# A helical minibinder and its interface with a DUF1684 protein

The starting design is a three-helix, 63-residue minibinder that rests its second and third helices against a DUF1684 domain-containing protein from Novosphingobium.

Target: MKRAARATLALLALVSSPMLLAQDRAPARGERVALALATAQNAQGKKDRRELASALAVIDRSGAHPLAEWNGTDPVPQWRALVPDTAPPMRGSPLGPGYRSGQIMGGRSESFEQVFLSGQKASIALSTPGNAPISLHVLDPERKPVCVIRNTKRTCHWVPIFTQRYTIEVHNSGDGVADYFLVID

Starting design: QHYYSAEEVEALFERLLAEAENAQERDFLEKLLQQFRNAENEEDAEIILEALEEYMRYRAEQQ

This is the structural model for those sequences.
């Protein structure tokens, strides 16, 4: 009879440094891009070109690009055309965050597939231009949730054990149509 | 609220690497350990440790 003794305890490592100065943690790159995308849409809607230009600068500096398998309309080139001192469009970086947008009727969901790589931390950020209650689950092929975004939490992170196609499900629990942005980094 | 030292965590990684059943699991654990060593803050380290815990659950389910 074969027996394997395994550690069953949850392990936490605390990394702490003596504080000579207060440390601030900046939002993750994907979270900054998700917020900038929502800000840009709101700024375009209220014709605030300074705010739009500022949001576009965040998107550009991050090297963000539309997700390869997303076949929707990328709003970033259209927004850039509205900035008074338009530079040529910047190209995204293969190493930069990937984004998409969507629009979901109240009470409805949409889903799509995304490959995540074994041993590589995956970071998901979600934003909305409005206040619609949009939630998100990342499901493995056996439909086990591995990453969840709901309520005030707008990001999630995990490290995939396996390289596989995951399902991303986005749900609008509100009453009306809502736009959202999703950033994978 | 009990925490383990970085040395205790690294010893756990070394045991799991010795017990890994295939190259894919070994590669996963090596990548995870490298990210643990390079973690710049507590939040990143916690993400790595949660992944380690999930791996141990996966292994326990395979018995």
């Amino acid at each position: 009879m074969k027996r394997a003794a395994r550690a069953t305890l949850a392990l936490l490592a605390l990394v702490s440094s003596p504080m000579l100065l207060a440390q601030d943690r900046a939002p993750a790159r994907g979270e900054r891009v998700a917020l900038a995308l929502a800000t840009a849409q709101n700024a375009q809607g209220k014709k605030d070109r300074r705010e739009l230009a500022s949001a576009l600068a965040v998107i550009d500096r991050s090297g963000a690009h539309p997700l390869a398998e997303w076949n929707g309309t990328d709003p970033v080139p259209q927004w850039r055309a509205l900035v008074p001192d338009t530079a040529p469009p910047m190209r995204g970086s293969p190493l930069g965050p990937g984004y998409r947008s969507g629009q979901i009727m109240g009470g409805r969901s949409e889903s799509f597939e995304q490959v995540f790589l074994s041993g590589q931390k995956a970071s998901i950020a979600l934003s909305t231009p409005g206040n619609a209650p949009i939630s998100l689950h990342v499901l493995d092929p056996e439909r086990k949730p591995v990453c969840v975004i709901r309520n005030t939490k707008r990001t999630c992170h995990w490290v995939p054990i396996f390289t596989q196609r995951y399902t991303i499900e986005v749900h609008n629990s509100g009453d009306g149509v809502a736009d959202y942005f999703l950033v994978i980094d | 609220q009990h925490y383990y030292s970085a040395e205790e965590v690294e010893a756990l990684f070394e045991r799991l690497l010795a017990e890994a059943e295939n190259a894919q699991e070994r590669d996963f654990l090596e990548k995870l350990l490298q990210q643990f060593r390079n973690a710049e803050n507590e939040e990143d380290a916690e993400i790595i440790l949660e992944a380690l815990e999930e791996y141990m659950r996966y292994r326990a389910e395979q018995q």

Binder F28, L32, A51, Y55 and Y58 cover a hydrophobic target loop running from V159 to F162, and binder I47 lies against target K121 and H157. Binder Q24 hydrogen-bonds to target S118 and the I161 backbone, while binder K31 and Q35 meet target G119. Salt bridges join binder E43, D44 and E54 to target R25, K121 and K144, respectively.

Every structure and every shift in binding here is computed, and none is confirmed by measurement. Each mutant alters the parent sequence, meaning the best binder so far.

## Around target R25, G119 and the hydrophobic loop

The first mutant, L to I at position 12 and N to S at position 41, is predicted to associate with the target as readily as the parent sequence. Position 12, in helix 1, has no steady contact either way, and the shorter serine leaves target R25. Binder Q24 also loses its hydrogen bonds, suggesting these contacts are dispensable. Changes are carried forward only when they improve the prediction, so these are dropped.

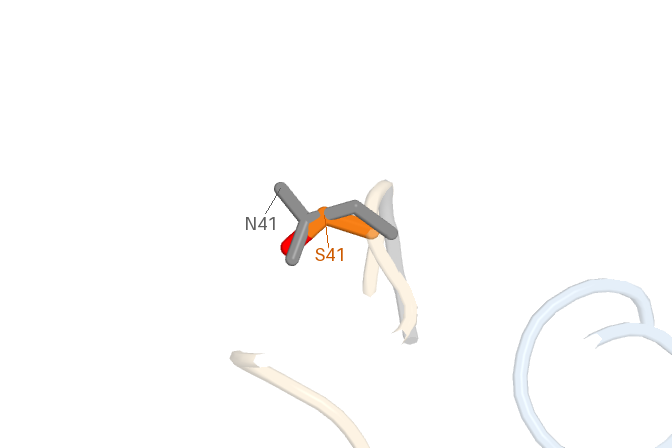
N to S at position 41, with no target residue near enough to draw; close-ups show old side chains in gray, new ones in orange and target residues in blue. Only one of the repeated predictions is pictured each time, with dashes for its possible hydrogen bonds; some don't hold up in repeat predictions, and the text doesn't count them.

For L to K at position 32 with E to D at position 53, the modelled interface binds far worse. Binder L32 originally lies against target V159, while position 53 has no steady contact. No reliable pose emerges, but placing a charge against valine is a plausible cause.

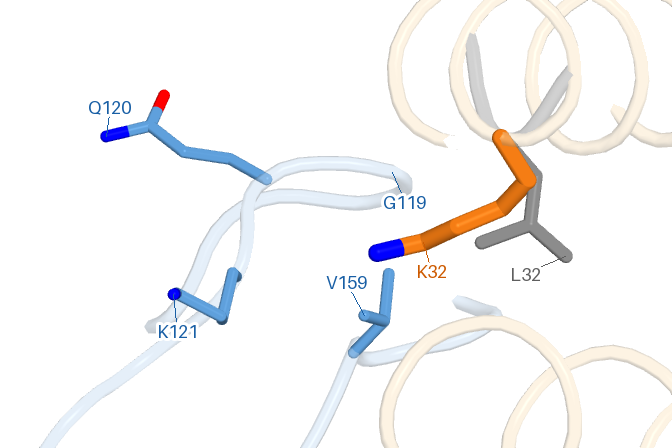
L to K at position 32, overlaid on the earlier pose beside target G119, Q120, K121 and V159.

My read on Y to I at position 3 with D to Y at position 44 is a large predicted loss in affinity. The isoleucine only grazes target A13. The tyrosine rests against target K121 but cannot reproduce aspartate's salt bridge, and binder Y55 comes off target I161. Either loss could contribute.

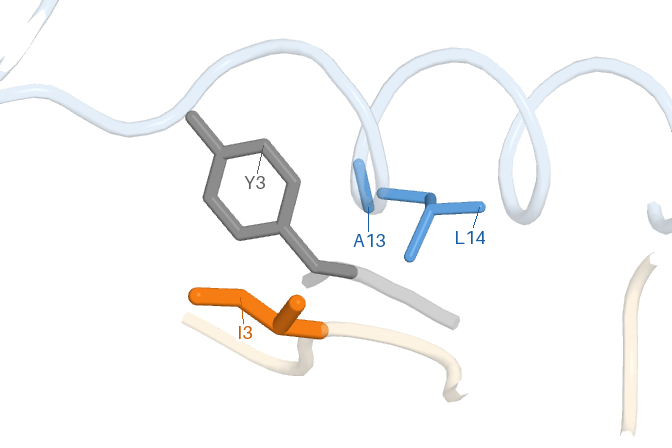
Y to I at position 3, near target A13 and L14.

Note that K to H at position 31 with R to E at position 59 is expected to weaken the complex greatly. Histidine keeps lysine's contact with target G119 and adds Q120, while position 59 stays unengaged. The cost may lie elsewhere, since the shifted binder gives up interactions with target S118, K144 and I161.

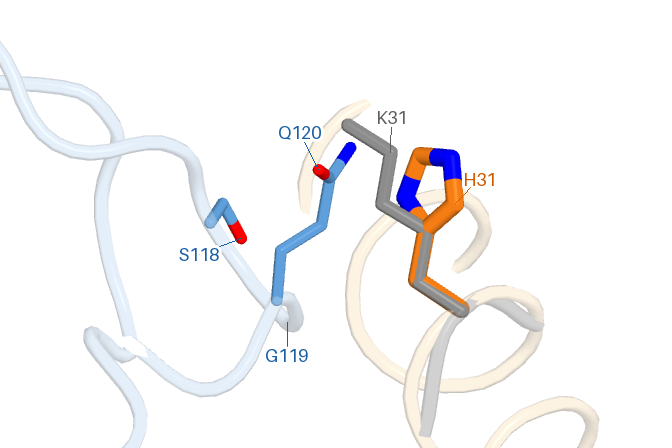
K to H at position 31, beside target S118, G119 and Q120.

Given Y to W at position 55 and R to K at position 59, predicted affinity stays about the same. The larger ring only brushes target I161, and position 59 still has no steady partner. Binder Q24 and F28 lose contacts, perhaps offset by binder I47 reaching target W158 and binder E54 reaching target I161.

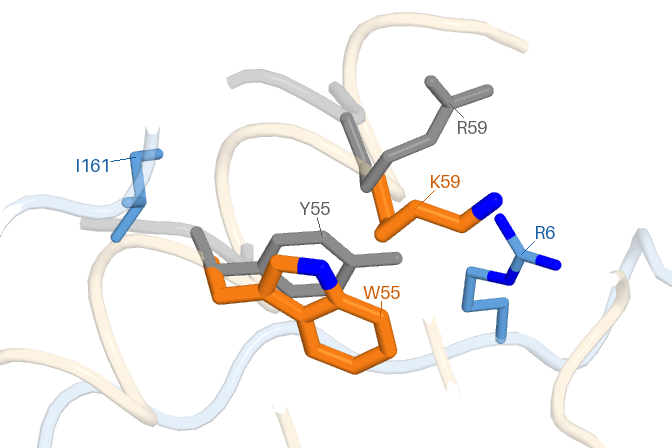
Y to W at position 55 and R to K at position 59, with target R6 and I161.

## Beside target K121 and K144

With D to E at position 44 and E to R at position 61 in place, computed binding is stronger than for the parent sequence. The salt bridge to target K121 fades to a glancing touch, and position 61, previously free, brings a positive charge near target K144. The pose shifts, but these contacts do not explain the gain. Both changes enter the parent sequence.

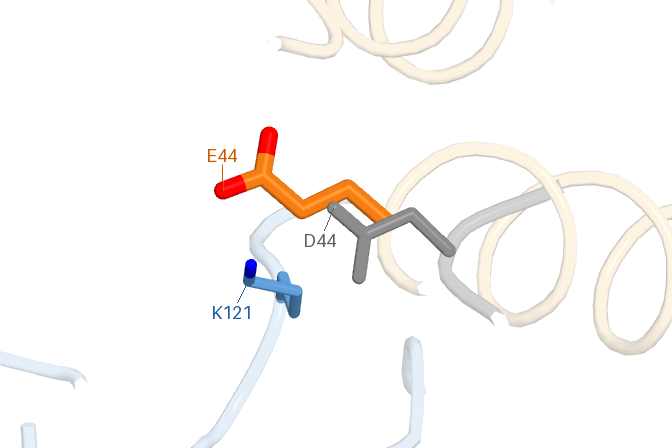
D to E at position 44, beside target K121.

The mutant with Q to N at position 35 and E to N at position 53 is predicted to associate far less readily than this new parent sequence. Binder Q35 now hydrogen-bonds to the backbone of target G119 and K121. Asparagine, one methylene shorter, reaches only G119, which may account for some of the loss. Position 53 gains a faint touch on target L11.

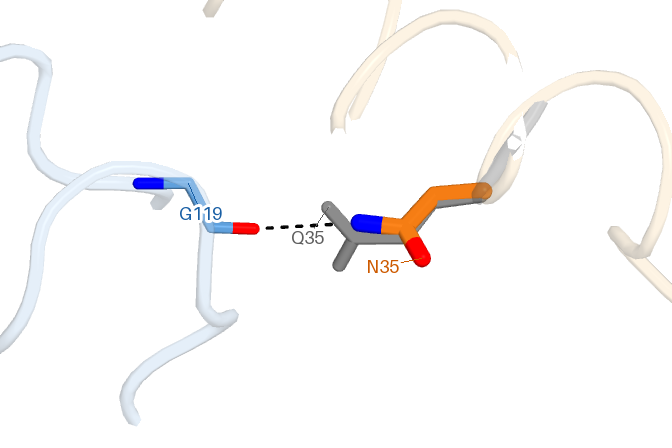
Q to N at position 35, beside target G119.

For L to F at position 12 with Y to R at position 58, the interface is expected to bind worse. The phenylalanine finds a new contact on target L11. The arginine stays against target F162 and pairs with D140, but also approaches positively charged K144. Repulsion and the lost aromatic ring may outweigh the new salt bridge.

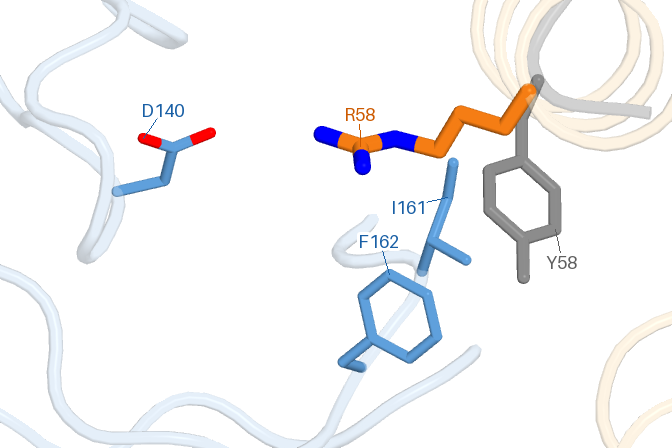
Y to R at position 58, with target D140, I161 and F162.

I read R to D at position 15 with E to V at position 54 as a loss in predicted affinity. Position 15 stays off the interface. Valine trades the salt bridge with target K144 for slight contact with I161, suggesting that an acid is useful here.

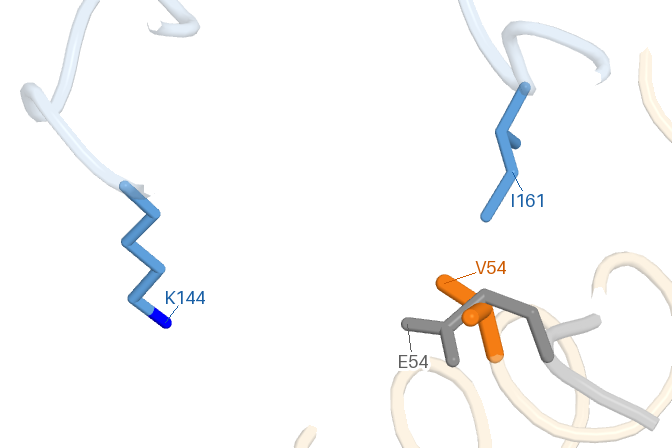
E to V at position 54, with target K144 and I161.

## The rim and the target's S118 to K121 loop

Changing E to Q at position 21 and E to D at position 42 is expected to leave the complex about as stable. Neither position holds a steady target contact before or after.

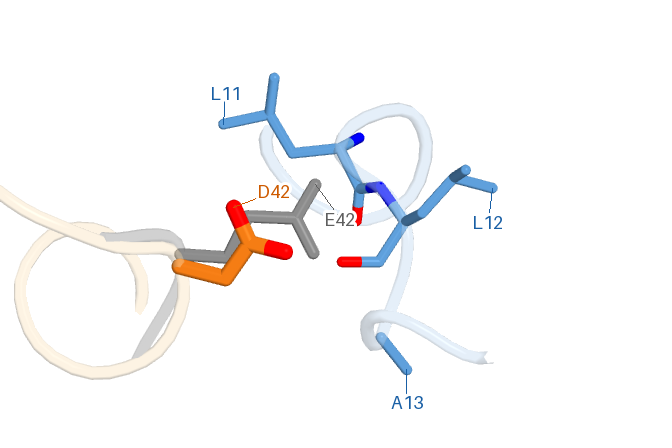
E to D at position 42, with target L11, L12 and A13.

With K to R at position 31 and M to P at position 56, affinity is predicted to fall sharply. Arginine exchanges packing against target G119 for a hydrogen bond to the S118 backbone. Position 56 has no steady contact, but proline tends to disrupt helices and may distort helix 3. Despite new contacts elsewhere, binder F28 leaves target P160 and binder L32 leaves target V159.

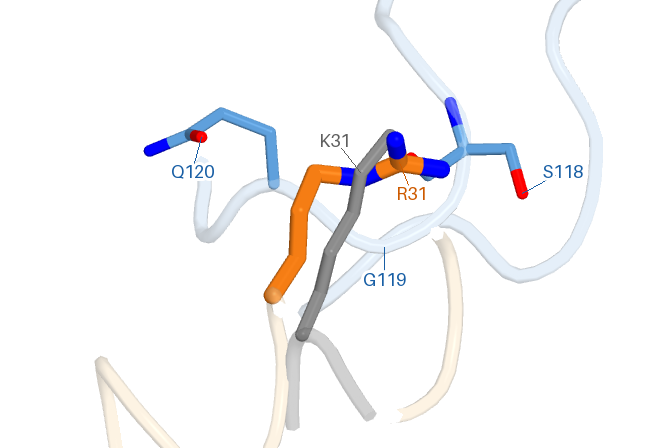
K to R at position 31, beside target S118, G119 and Q120.

With V to I at position 9 and Q to L at position 35 in place, modelled binding is stronger than for the parent sequence. Position 9 stays off the interface. Leucine gives up glutamine's hydrogen bonds and settles against target V159, while binder I47 reaches target W158. A broader hydrophobic patch is a plausible reason, although neither change is tested alone. Both are carried forward.

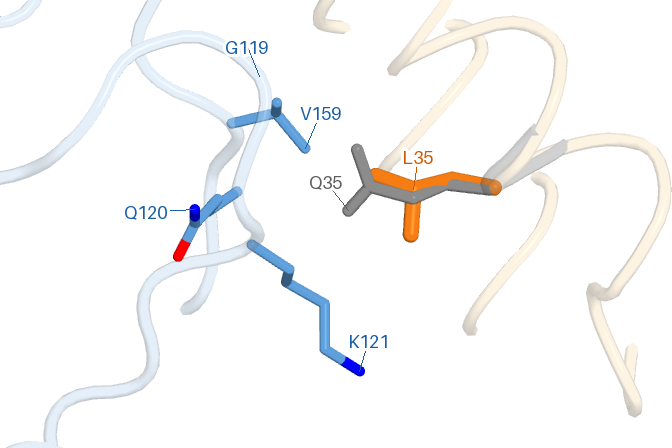
Q to L at position 35, with target G119, Q120, K121 and V159.

## Along the target's N-terminal segment

The mutant with Q to F at position 1 and R to I at position 59 is predicted to associate as readily as the updated parent sequence. Both positions acquire contacts: phenylalanine skims target S16, and isoleucine meets target R3 and A7. Other contacts form along this segment, perhaps offset by the lost salt bridge to target R25.

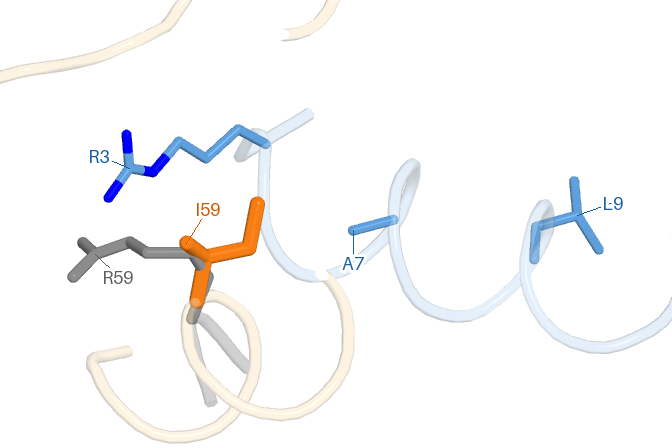
R to I at position 59, with target R3, A7 and L9.

For Q to M at position 24 with L to A at position 49, the computed interface binds much the same. Binder Q24 has no steady contact by now, whereas methionine reaches target F162. Position 49 moves from target L14 to L12, swapping one nonpolar neighbour for another.

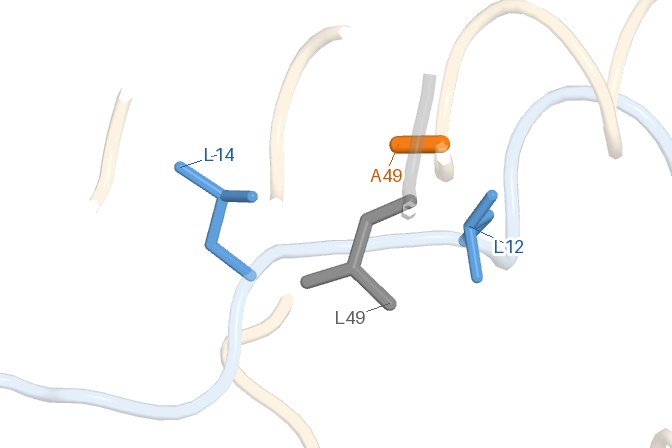
L to A at position 49, near target L12 and L14.

My read on H to N at position 2 with L to I at position 12 is no real difference in predicted affinity. Neither the old nor the new side chains engage the target steadily.

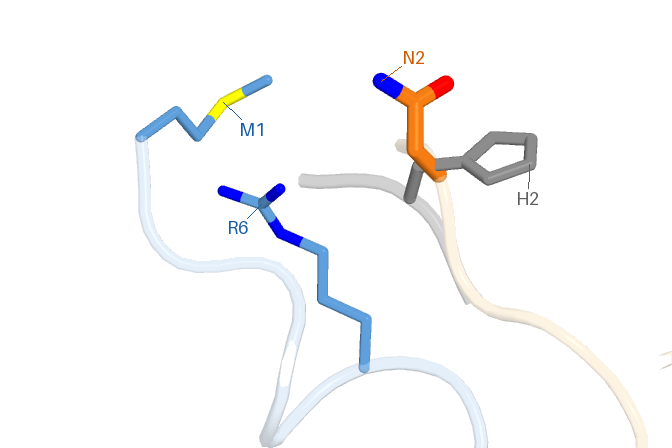
H to N at position 2, with target M1 and R6.

Note that Q to E at position 1 with Y to F at position 3 is expected to leave binding essentially unchanged. Position 1 stays free, while phenylalanine gains a contact with target A7 that brings no evident benefit.

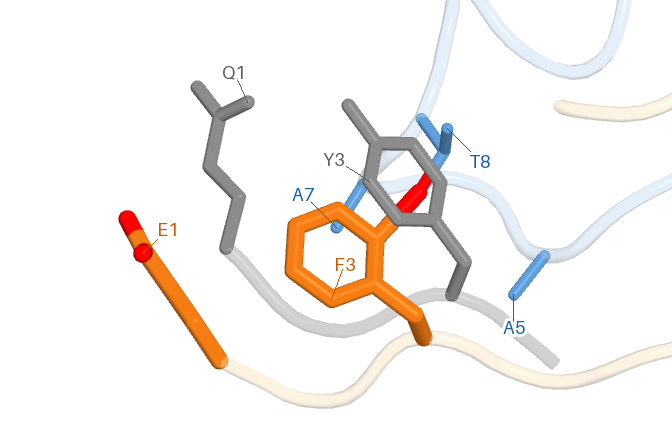
Q to E at position 1 and Y to F at position 3, with target A5, A7 and T8.

Given E to D at position 42 and E to Q at position 53, modelled affinity stays put. Binder E42 now rests against target S16, a contact the shorter aspartate loses. Position 53 merely transfers a light touch from target L12 to L9.

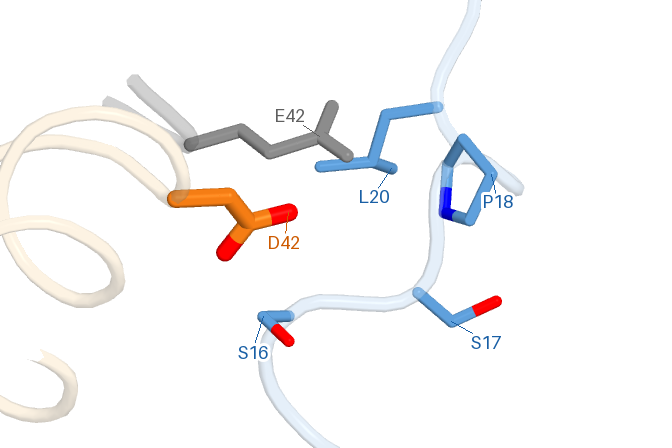
E to D at position 42, with target S16, S17, P18 and L20.

With Y to N at position 3 and E to D at position 43 in place, predicted binding roughly matches the parent sequence. Asparagine newly brushes target L12 and A13, and aspartate loses the salt bridge to target R25. That bridge may matter little, or binder Q24 may compensate by regaining its hydrogen bond to the target's I161 backbone.

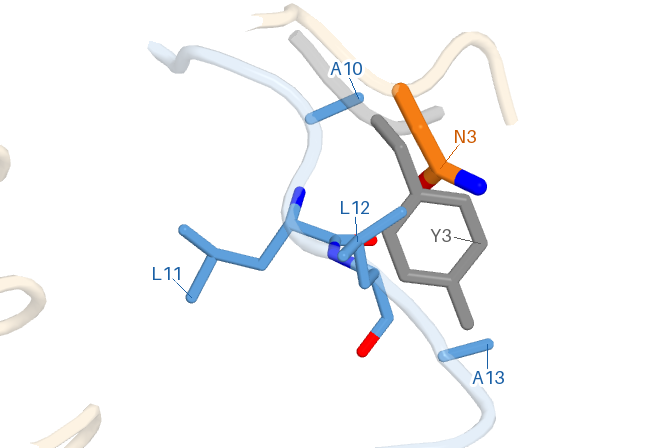
Y to N at position 3, with target A10, L11, L12 and A13.

## The whole interface

The best design overall carries V to I at position 9, Q to L at position 35, D to E at position 44 and E to R at position 61. Its interface is modelled with confidence, and it is predicted to bind better than the starting design.

Final design: QHYYSAEEIEALFERLLAEAENAQERDFLEKLLQLFRNAENEEEAEIILEALEEYMRYRARQQ

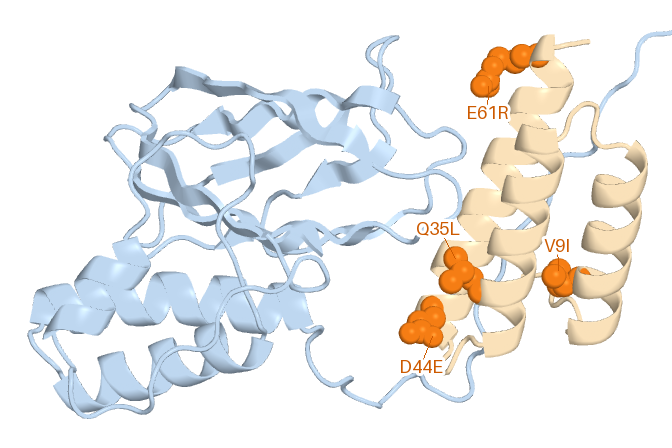
The final complex, with the target pale blue, the binder pale orange and side chains that differ from the start as orange spheres.

The predictions favor a nonpolar binder face over target H157 to F162: aromatic rings at positions 28, 55 and 58, aliphatic side chains at 32, 35 and 47, and a small alanine at 51. Of these, 28, 47 and 51 are never varied, so their case rests on contacts alone. Around that face, the favored designs keep lysine at 31 beside target G119, an acid at 44 near target K121, and glutamate at 54 opposite target K144.

Because the changes come in pairs, what to avoid is an inference: a charge at binder position 32, a short polar side chain at 35, loss of the acid at 44 or 54, arginine at 58, and proline within helix 3. Reworking contacts with the target's N-terminal segment offers little predicted gain.